# A minibinder against the VWFA domain of inter-alpha-trypsin inhibitor heavy chain H2

The target is the VWFA domain of human inter-alpha-trypsin inhibitor heavy chain H2: PKNILFVIDVSGSMWGVKMKQTVEAMKTILDDLRAEDHFSVIDFNQNIRTWRNDLISATKTQVADAKRYIEKIQPSGGTNINEALLRAIFILNEANNLGLLDPNSVSLIILVSDGDPTVGELKLSKIQKNVKENIQDNISLFSLGMGFDVDYDFLKRLSNE

The starting design is a 69-residue minibinder: RRIDIPVDARTIGDYYRPIFDLLVEAAPEGIELPDGLEVVVRDARGNEVVFTFDAELRTLTVTPRFRRR

Computed backbone of the complex, before any changes:
């Protein structure tokens, strides 16, 4: 089983193909989760918002609800990566400290972002330090950095096929 | 240093699925992804999405590379 905190950059720079790509990727990944898995979703720009403040079993009903939450995101604003990551770390640390995580499960934070922070802590080295100082050893952080130069025609073909 | 994964991609999400599977396998199992690892997810038409790993940040940078021919 796995425990996943998705942290989604919804800043203005994500408008358009980046957000469409992110939403489609998230829906595919959420569909692969099973009821023994637990998850939540954080979306952030200068403000940190959560779908749920705790880890939720990935039942079909909960996955559908999370998909609806993600589909309603309209990108705007700045990028506060530091606070978004600290919030995700806090949620998982609290579950871990309370003994709520299956000892056989793996715990992940997956950050999806397209760029540099513009709000809050702006120095990436300090953000890395804050993460390292707060993340517990059984929690892994991975990032998906959304690159550019996506061929718009390619995306149209994938969405129609 | 390079992993090639073929997919039958119907949506953009199909390129991301193998990467999430990889991250789940790598998360605290003692398997360490090497810095600079490229994971290339490619369909039969030659379209690809390249994920490049930065071990210090544990970050996969996503670079779509489409074949126009």
């Amino acid at each position: 089983p796995k425990n996943i905190l998705f942290v989604i950059d919804v800043s203005g720079s994500m408008w358009g193909v980046k957000m469409k790509q992110t939403v489609e990727a998230m829906k595919t990944i959420l569909d692969d989760l099973r009821a023994e898995d637990h998850f939540s979703v954080i979306d952030f720009n200068q403000n940190i918002r959560t779908w749920r403040n705790d880890l939720i079993s990935a039942t079909k009903t909960q996955v559908a609800d999370a998909k609806r939450y993600i589909e309603k995101i309209q990108p705007s604003g700045g990028t506060n990566i530091n606070e978004a990551l600290l919030r995700a770390i806090f949620i998982l640390n609290e579950a871990n400290n309370l003994g709520l995580l299956d000892p056989n499960s793996v715990s992940l934070i997956i950050l999806v972002s397209d760029g540099d922070p513009t709000v809050g802590e702006l120095k990436l080295s300090k953000i890395q330090k804050n993460v390292k100082e707060n993340i517990q050893d059984n929690i892994s952080l991975f990032s998906l950095g959304m690159g550019f130069d996506v061929d718009y025609d390619f995306l149209k073909r994938l969405s129609n096929e | 240093r390079r992993i090639d994964i073929p997919v039958d991609a119907r949506t953009i999400g199909d390129y991301y699925r193998p990467i999430f599977d990889l991250l789940v396998e790598a998360a605290p199992e003692g398997i360490e992804l090497p810095d600079g690892l490229e994971v290339v997810v490619r369909d039969a038409r030659g379209n690809e999405v390249v994920f490049t790993f930065d071990a210090e940040l544990r970050t996969l940078t996503v670079t779509p590379r489409f074949r126009r021919r």

The site combines a largely hydrophobic surface with an open strand edge. Binder helix 1 lies across the surface, setting Tyr16 against target Gln21 and Ala25, Phe20 among target Phe6, Ile29, Ile110 and Leu144, and Arg17 in a salt bridge with target Asp32. Binder strand 4 runs along the edge, making backbone hydrogen bonds to target Ser143 and Gly145 and ending near target Val150 and Phe154.

However plausible they look, all structures and binding effects here are computed, not measured. Each trial mutates the parent sequence, meaning the best design so far, and is judged against it.

## The middle of helix 1

Trial 1 makes Ile19→Leu and Phe20→Val in the binder helix, and the calculation is indifferent to the pair. Val20 still meets target Ile29 and Ile110 but no longer reaches Phe6 or Leu144. Leu19 grazes target Leu144, whereas Ile19 has no steady partner. The pose also shifts, bringing binder Val24 onto target Leu108 and binder Leu33 onto target Phe142, so new packing may offset the missing ring. The parent sequence is unchanged.

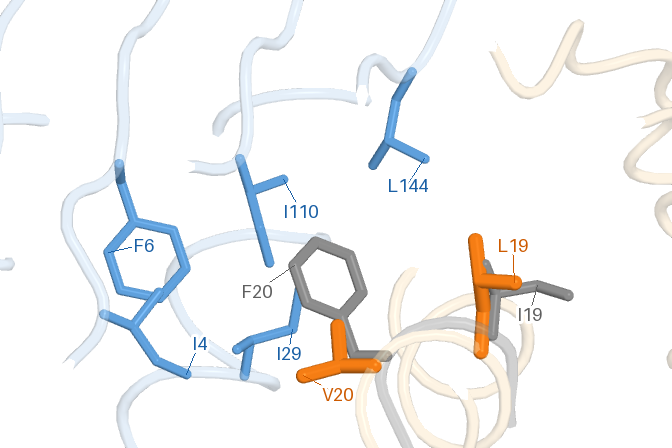
Phe20→Val and Ile19→Leu, with old side chains in gray, new ones in orange, and target Ile4, Phe6, Ile29, Ile110 and Leu144 in blue. Dashes in these pictures mark polar contacts in a single prediction; the text goes by what most predictions agree on, which may be fewer bonds.

## Strand 4 and the loop before the helix

In trial 2, Phe66→Leu at the end of strand 4 is slightly favored by the calculation. The phenylalanine rests on target Val150 and Phe154, while the leucine only brushes target Phe148. Elsewhere, binder Arg17 picks up target Thr28. Thinner local packing does not readily explain the gain, though a smaller side chain may be easier to accommodate here. Leu66 enters the parent sequence.

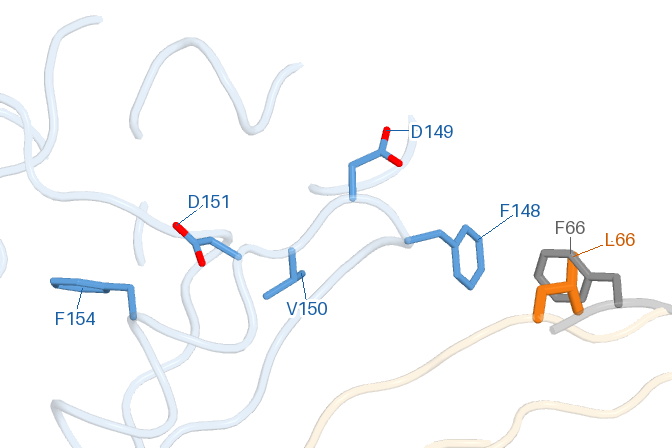
Phe66→Leu beside target Phe148, Asp149, Val150, Asp151 and Phe154.

Trial 3 combines Thr11→Ser, in the loop before the helix, with the reversion Leu66→Phe, and is computed to be neutral. Ser11 settles against target Glu24, which the threonine only skims, and the restored ring lies on target Asp153. Binder Arg10 gains a salt bridge to target Glu161, but binder Arg17 leaves target Thr28 and binder Ala27 loses a backbone hydrogen bond to target Ser140. These changes seem to cancel, and neither mutation is kept.

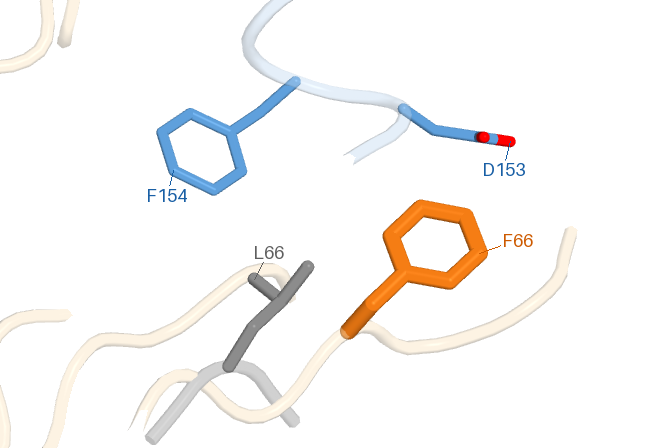
Leu66→Phe near target Asp153 and Phe154, with the old binder laid onto the new pose.

The calculation favors trial 4, which makes Thr59→Ile and Arg65→Glu in strand 4. Thr59 hardly reaches target Leu141, whereas Ile59 packs against both that residue and target Gln128. Isoleucine keeps the β-branching that suits a strand and replaces the hydroxyl with hydrocarbon, a sensible match for a leucine neighbor. Position 65 only glances off target Phe148 with either charge.

New hydrogen bonds also join binder Tyr16 to the backbone of target Gly147, binder Asn47 to target Arg157, and binder Arg58 to the backbone of target Ile139. The visible local change is at position 59, but the credit belongs to the pair, and both mutations are carried forward.

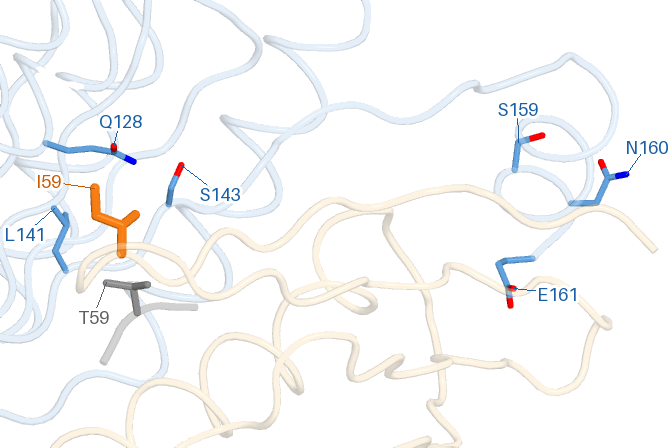
Thr59→Ile with target Gln128, Leu141, Ser143, Ser159, Asn160 and Glu161.

## The loop arginines and their flanking surfaces

Trial 5, Tyr15→Lys in the helix with Arg58→Leu in the loop before strand 4, is computed to be strongly unfavorable. In the parent sequence, Tyr15 leans on target Phe154, while Arg58 forms a salt bridge with target Asp137 and a hydrogen bond to the backbone of target Ile139. The mutant cannot be placed reliably, so it has no new contacts worth interpreting. Lysine brings charge to an aromatic contact, and a leucine side chain can make neither polar interaction. Either could be responsible, and both are dropped.

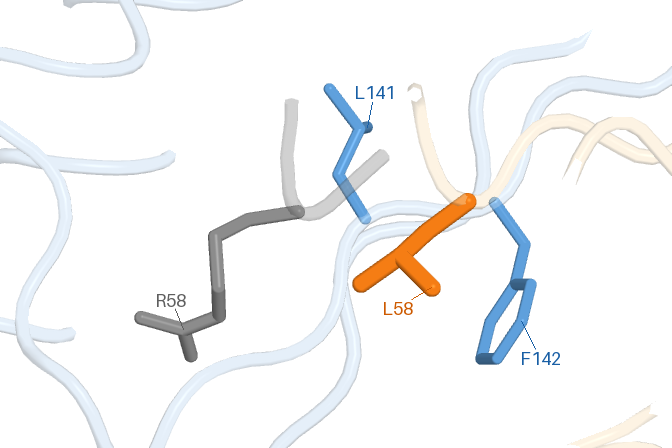
Arg58→Leu near target Leu141 and Phe142, with the old binder superposed on the new pose.

Trial 6 pairs Arg45→Leu in a loop with Val62→His in strand 4, and the calculation disfavors it heavily. Again the model finds no trustworthy pose. The parent's Arg45 lies against target Arg157 and forms a salt bridge with target Glu161. Its Val62 pairs with the backbone of target Ser143 and Gly145 while covering Leu144. A bulkier, more polar histidine might disturb that pairing, but its effect cannot be separated from removal of the arginine. The parent sequence stands.

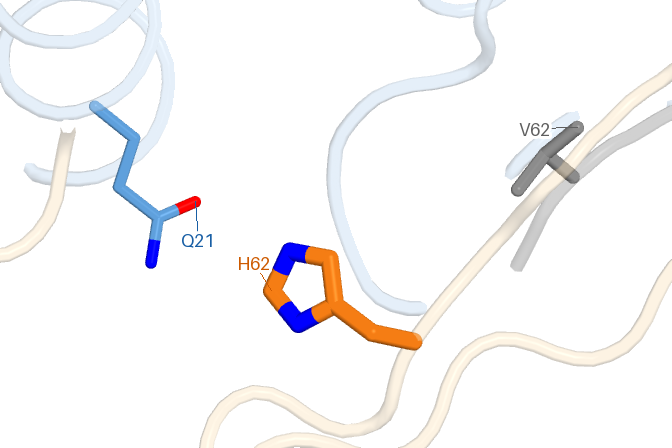
Val62→His and target Gln21, with the old binder overlaid on the new pose.

## The two ends of strand 4

Trial 7 makes Leu66→Phe alone, which is computed to be probably unfavorable. In the current parent sequence, Leu66 sits on target Phe154; the phenylalanine lies on target Phe148 and Val150 instead. Binder Arg10 gains contacts with target Ser159, but binder Tyr15 leaves target Phe154 and binder Tyr16 loses its bond to target Gly147. The ring may be accommodated at the helix's expense. This agrees with the mild preference in trial 2, although trial 3 shows no net cost alongside Ser11. Leu66 stays.

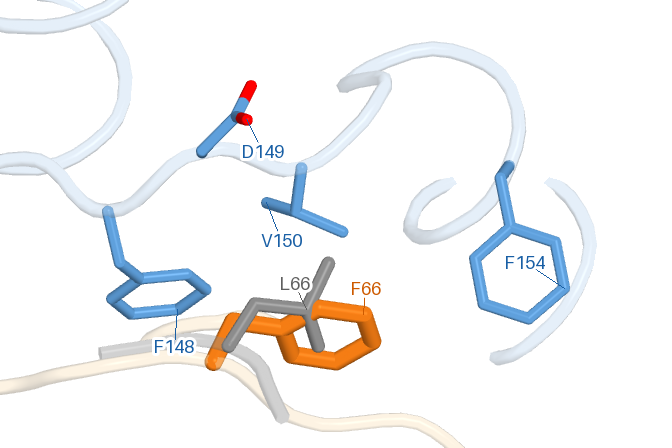
Leu66→Phe among target Phe148, Asp149, Val150 and Phe154.

At the strand's other end, Ile59→Phe in trial 8 is probably disfavored by the calculation. The ring keeps target Gln128 and Leu141 and extends to target Leu85 and Val131. Amid some gains elsewhere, binder Arg58 loses its hydrogen bond to target Ile139, and binder Tyr16 comes off target Leu144. A wider reach need not mean a better fit, and the extra bulk may unsettle the binder's seating. Ile59 is retained.

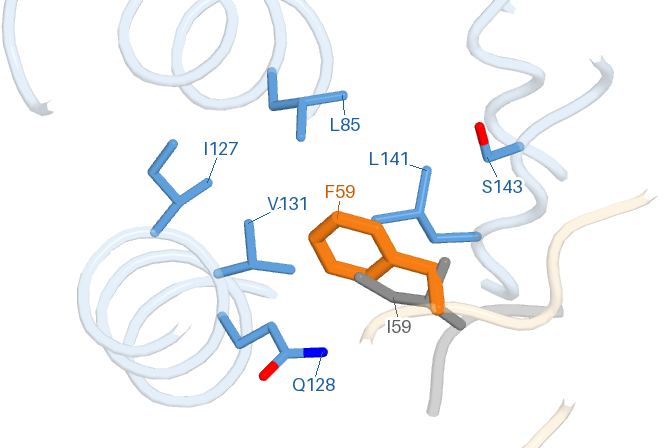
Ile59→Phe with target Leu85, Ile127, Gln128, Val131, Leu141 and Ser143.

## The helix tip and the strand's side chains

Pro28→Arg, at the end of helix 1, is computed to be slightly favorable in trial 9. Both residues lie against target Val106, and binder Arg58 loses its hydrogen bond to target Ile139, so the contacts do not account for the improvement. Arginine does restore a backbone amide hydrogen, which may suit a helix, and its aliphatic stem can still cover a valine. Arg28 joins the parent sequence.

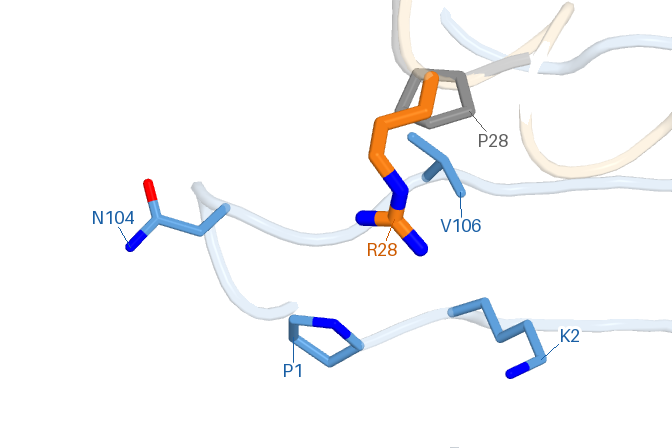
Pro28→Arg beside target Pro1, Lys2, Asn104 and Val106.

Trial 10 puts Glu65→Trp into strand 4, with no appreciable computed effect. Despite its size, the indole makes only the same marginal contact with target Phe148 as the glutamate. Elsewhere, binder Glu56 gains a hydrogen bond to target Gln128, while binder Tyr15 and Leu66 both leave target Phe154. Position 65 appears poorly placed to add packing, and it remains glutamate.

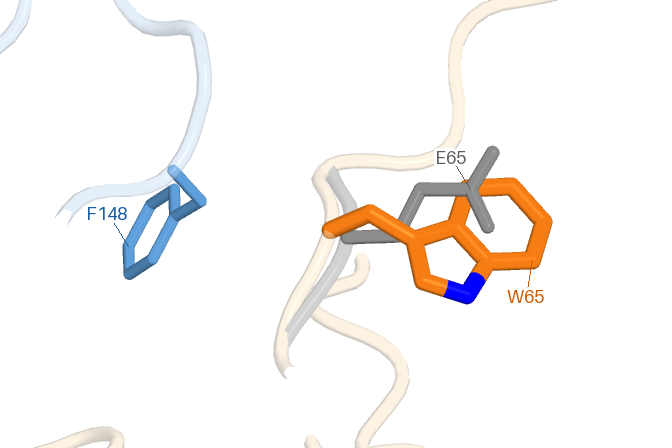
Glu65→Trp next to target Phe148.

The calculation slightly disfavors Leu60→Tyr, the strand 4 mutation of trial 11. Either residue covers target Phe142 and pairs with the backbone of target Ser143. The differences lie farther off: binder Tyr15 and Leu66 lose target Phe154, and binder Tyr16 loses its bond to target Gly147, although binder Arg10 gains a salt bridge to target Glu161. The larger ring seems to nudge the binder without adding anything locally, and Leu60 is kept.

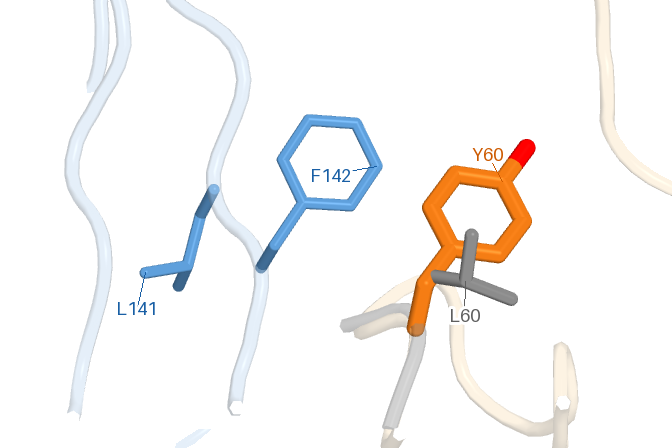
Leu60→Tyr against target Leu141 and Phe142.

## Along helix 1 and into the loops

Trial 12 introduces Phe20→Leu in the helix and Leu37→Arg in strand 2, and is computed to be unfavorable. Phe20 nestles among target Lys2, Ile4, Phe6, Ile29 and Ile110, whereas leucine merely skims the isoleucines. Binder Tyr16 also slips off target Ala25. Position 37 has no steady target contact before or after.

An underfilled pocket is a tempting explanation, but the still smaller valine is tolerated in trial 1, with Leu19 and a shifted pose. Arg37 might instead disturb the binder's own fold. Neither mutation is adopted.

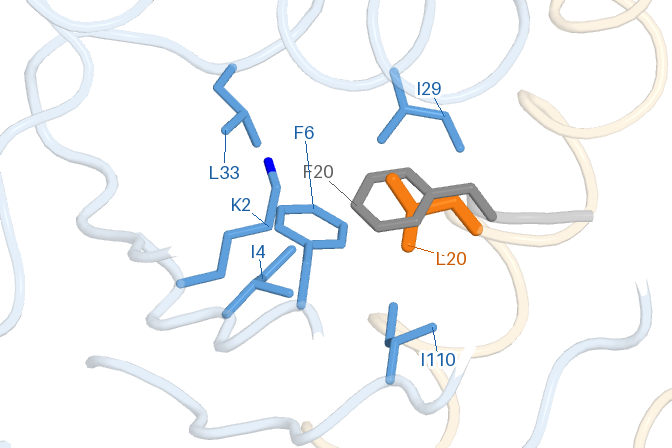
Phe20→Leu among target Lys2, Ile4, Phe6, Ile29, Leu33 and Ile110.

In trial 13, Thr11→Asn and Tyr15→Phe, around the start of the helix, are together neither favored nor disfavored by the calculation. Asn11 hydrogen-bonds to target Glu24, which Thr11 scarcely meets. Phe15 keeps target Phe154 and adds target Leu158, suggesting that the tyrosine hydroxyl is dispensable. Losses elsewhere, including the bond from binder Tyr16 to target Gly147, may balance these gains. The parent sequence carries on unaltered.

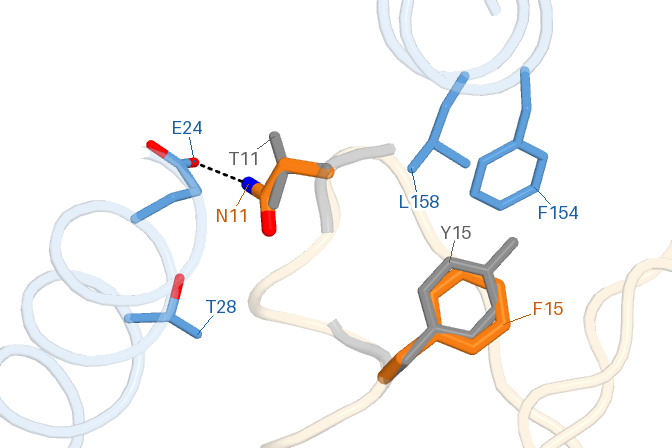
Thr11→Asn and Tyr15→Phe with target Glu24, Thr28, Phe154 and Leu158.

Trial 14 reverses the charge at the helix tip with Arg28→Glu, and the computed outcome is essentially unchanged. Glutamate rests on target Val106 just as arginine does, while binder Arg58 regains target Asp137 and Ile139. The small gain in trial 9 therefore seems more likely to come from replacing proline than from adding positive charge. Arg28 remains.

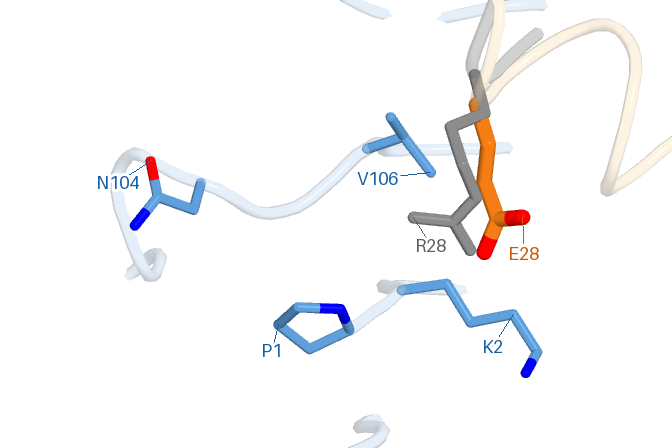
Arg28→Glu beside target Pro1, Lys2, Asn104 and Val106.

Trial 15 makes Ile12→Val at the start of the helix and Leu57→Gly in the loop before strand 4, a combination favored by the calculation. Val12 keeps target Gln21 and Phe148 but gives up Phe154, and Gly57 loses the leucine's faint contact with target Gln128. Binder Glu56 now packs against that glutamine, binder Arg58 against target Ile135, and binder Arg45 against target Arg157. Glycine may let the loop turn more comfortably, and valine may ease crowding, but neither effect is isolated. Both mutations are kept.

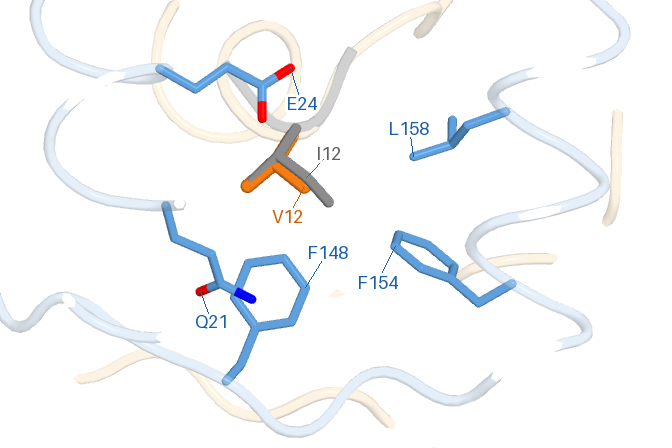
Ile12→Val with target Gln21, Glu24, Phe148, Phe154 and Leu158.

## The whole interface

The best design overall carries Ile12→Val, Pro28→Arg, Leu57→Gly, Thr59→Ile, Arg65→Glu and Phe66→Leu. The calculation strongly favors it over the starting design and predicts its interface with confidence.

Its sequence is: RRIDIPVDARTVGDYYRPIFDLLVEAAREGIELPDGLEVVVRDARGNEVVFTFDAEGRILTVTPELRRR

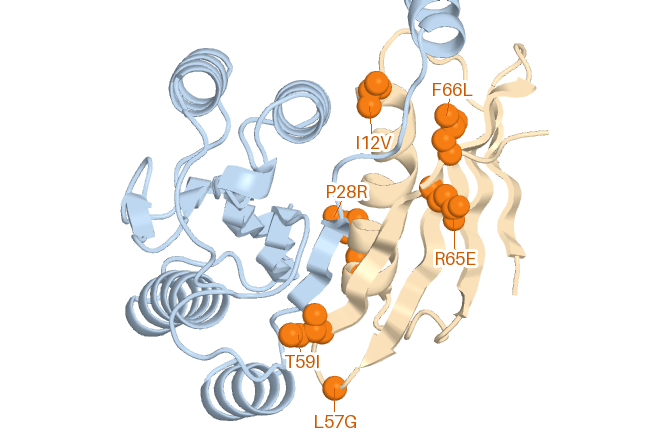
The final complex, with the target in pale blue, the binder in pale orange, and side chains that differ from the start as orange spheres.

The predictions favor a binder that pairs a strand with target Leu141, Ser143 and Gly145 and lines it with moderate aliphatic side chains: Ile59, Leu60, Val62 and Leu66. Aromatic replacements look slightly unfavorable at binder position 60 and probably unfavorable at 59 and 66. Position 65 accepts glutamate or tryptophan about equally.

On the helix, the favored design sets an aromatic residue 15 on target Phe154 and Phe20 in the hydrophobic pocket around target Phe6, Ile29 and Ile110. Binder Tyr16 bonds to the backbone of target Gly145 and Gly147, and binder Arg17 pairs with target Asp32, though neither is tested by mutation. The predictions mildly prefer a long side chain of either charge to proline at binder position 28, and favor the smaller Val12 and Gly57 together.

The combinations to avoid are Lys15 with Leu58 and Leu45 with His62, each of which removes a loop arginine and makes a hydrophobic contact more polar, and, less severely, Leu20 with Arg37. Overall, the predictions favor preserving the strand pairing and its flanking polar contacts over adding bulk.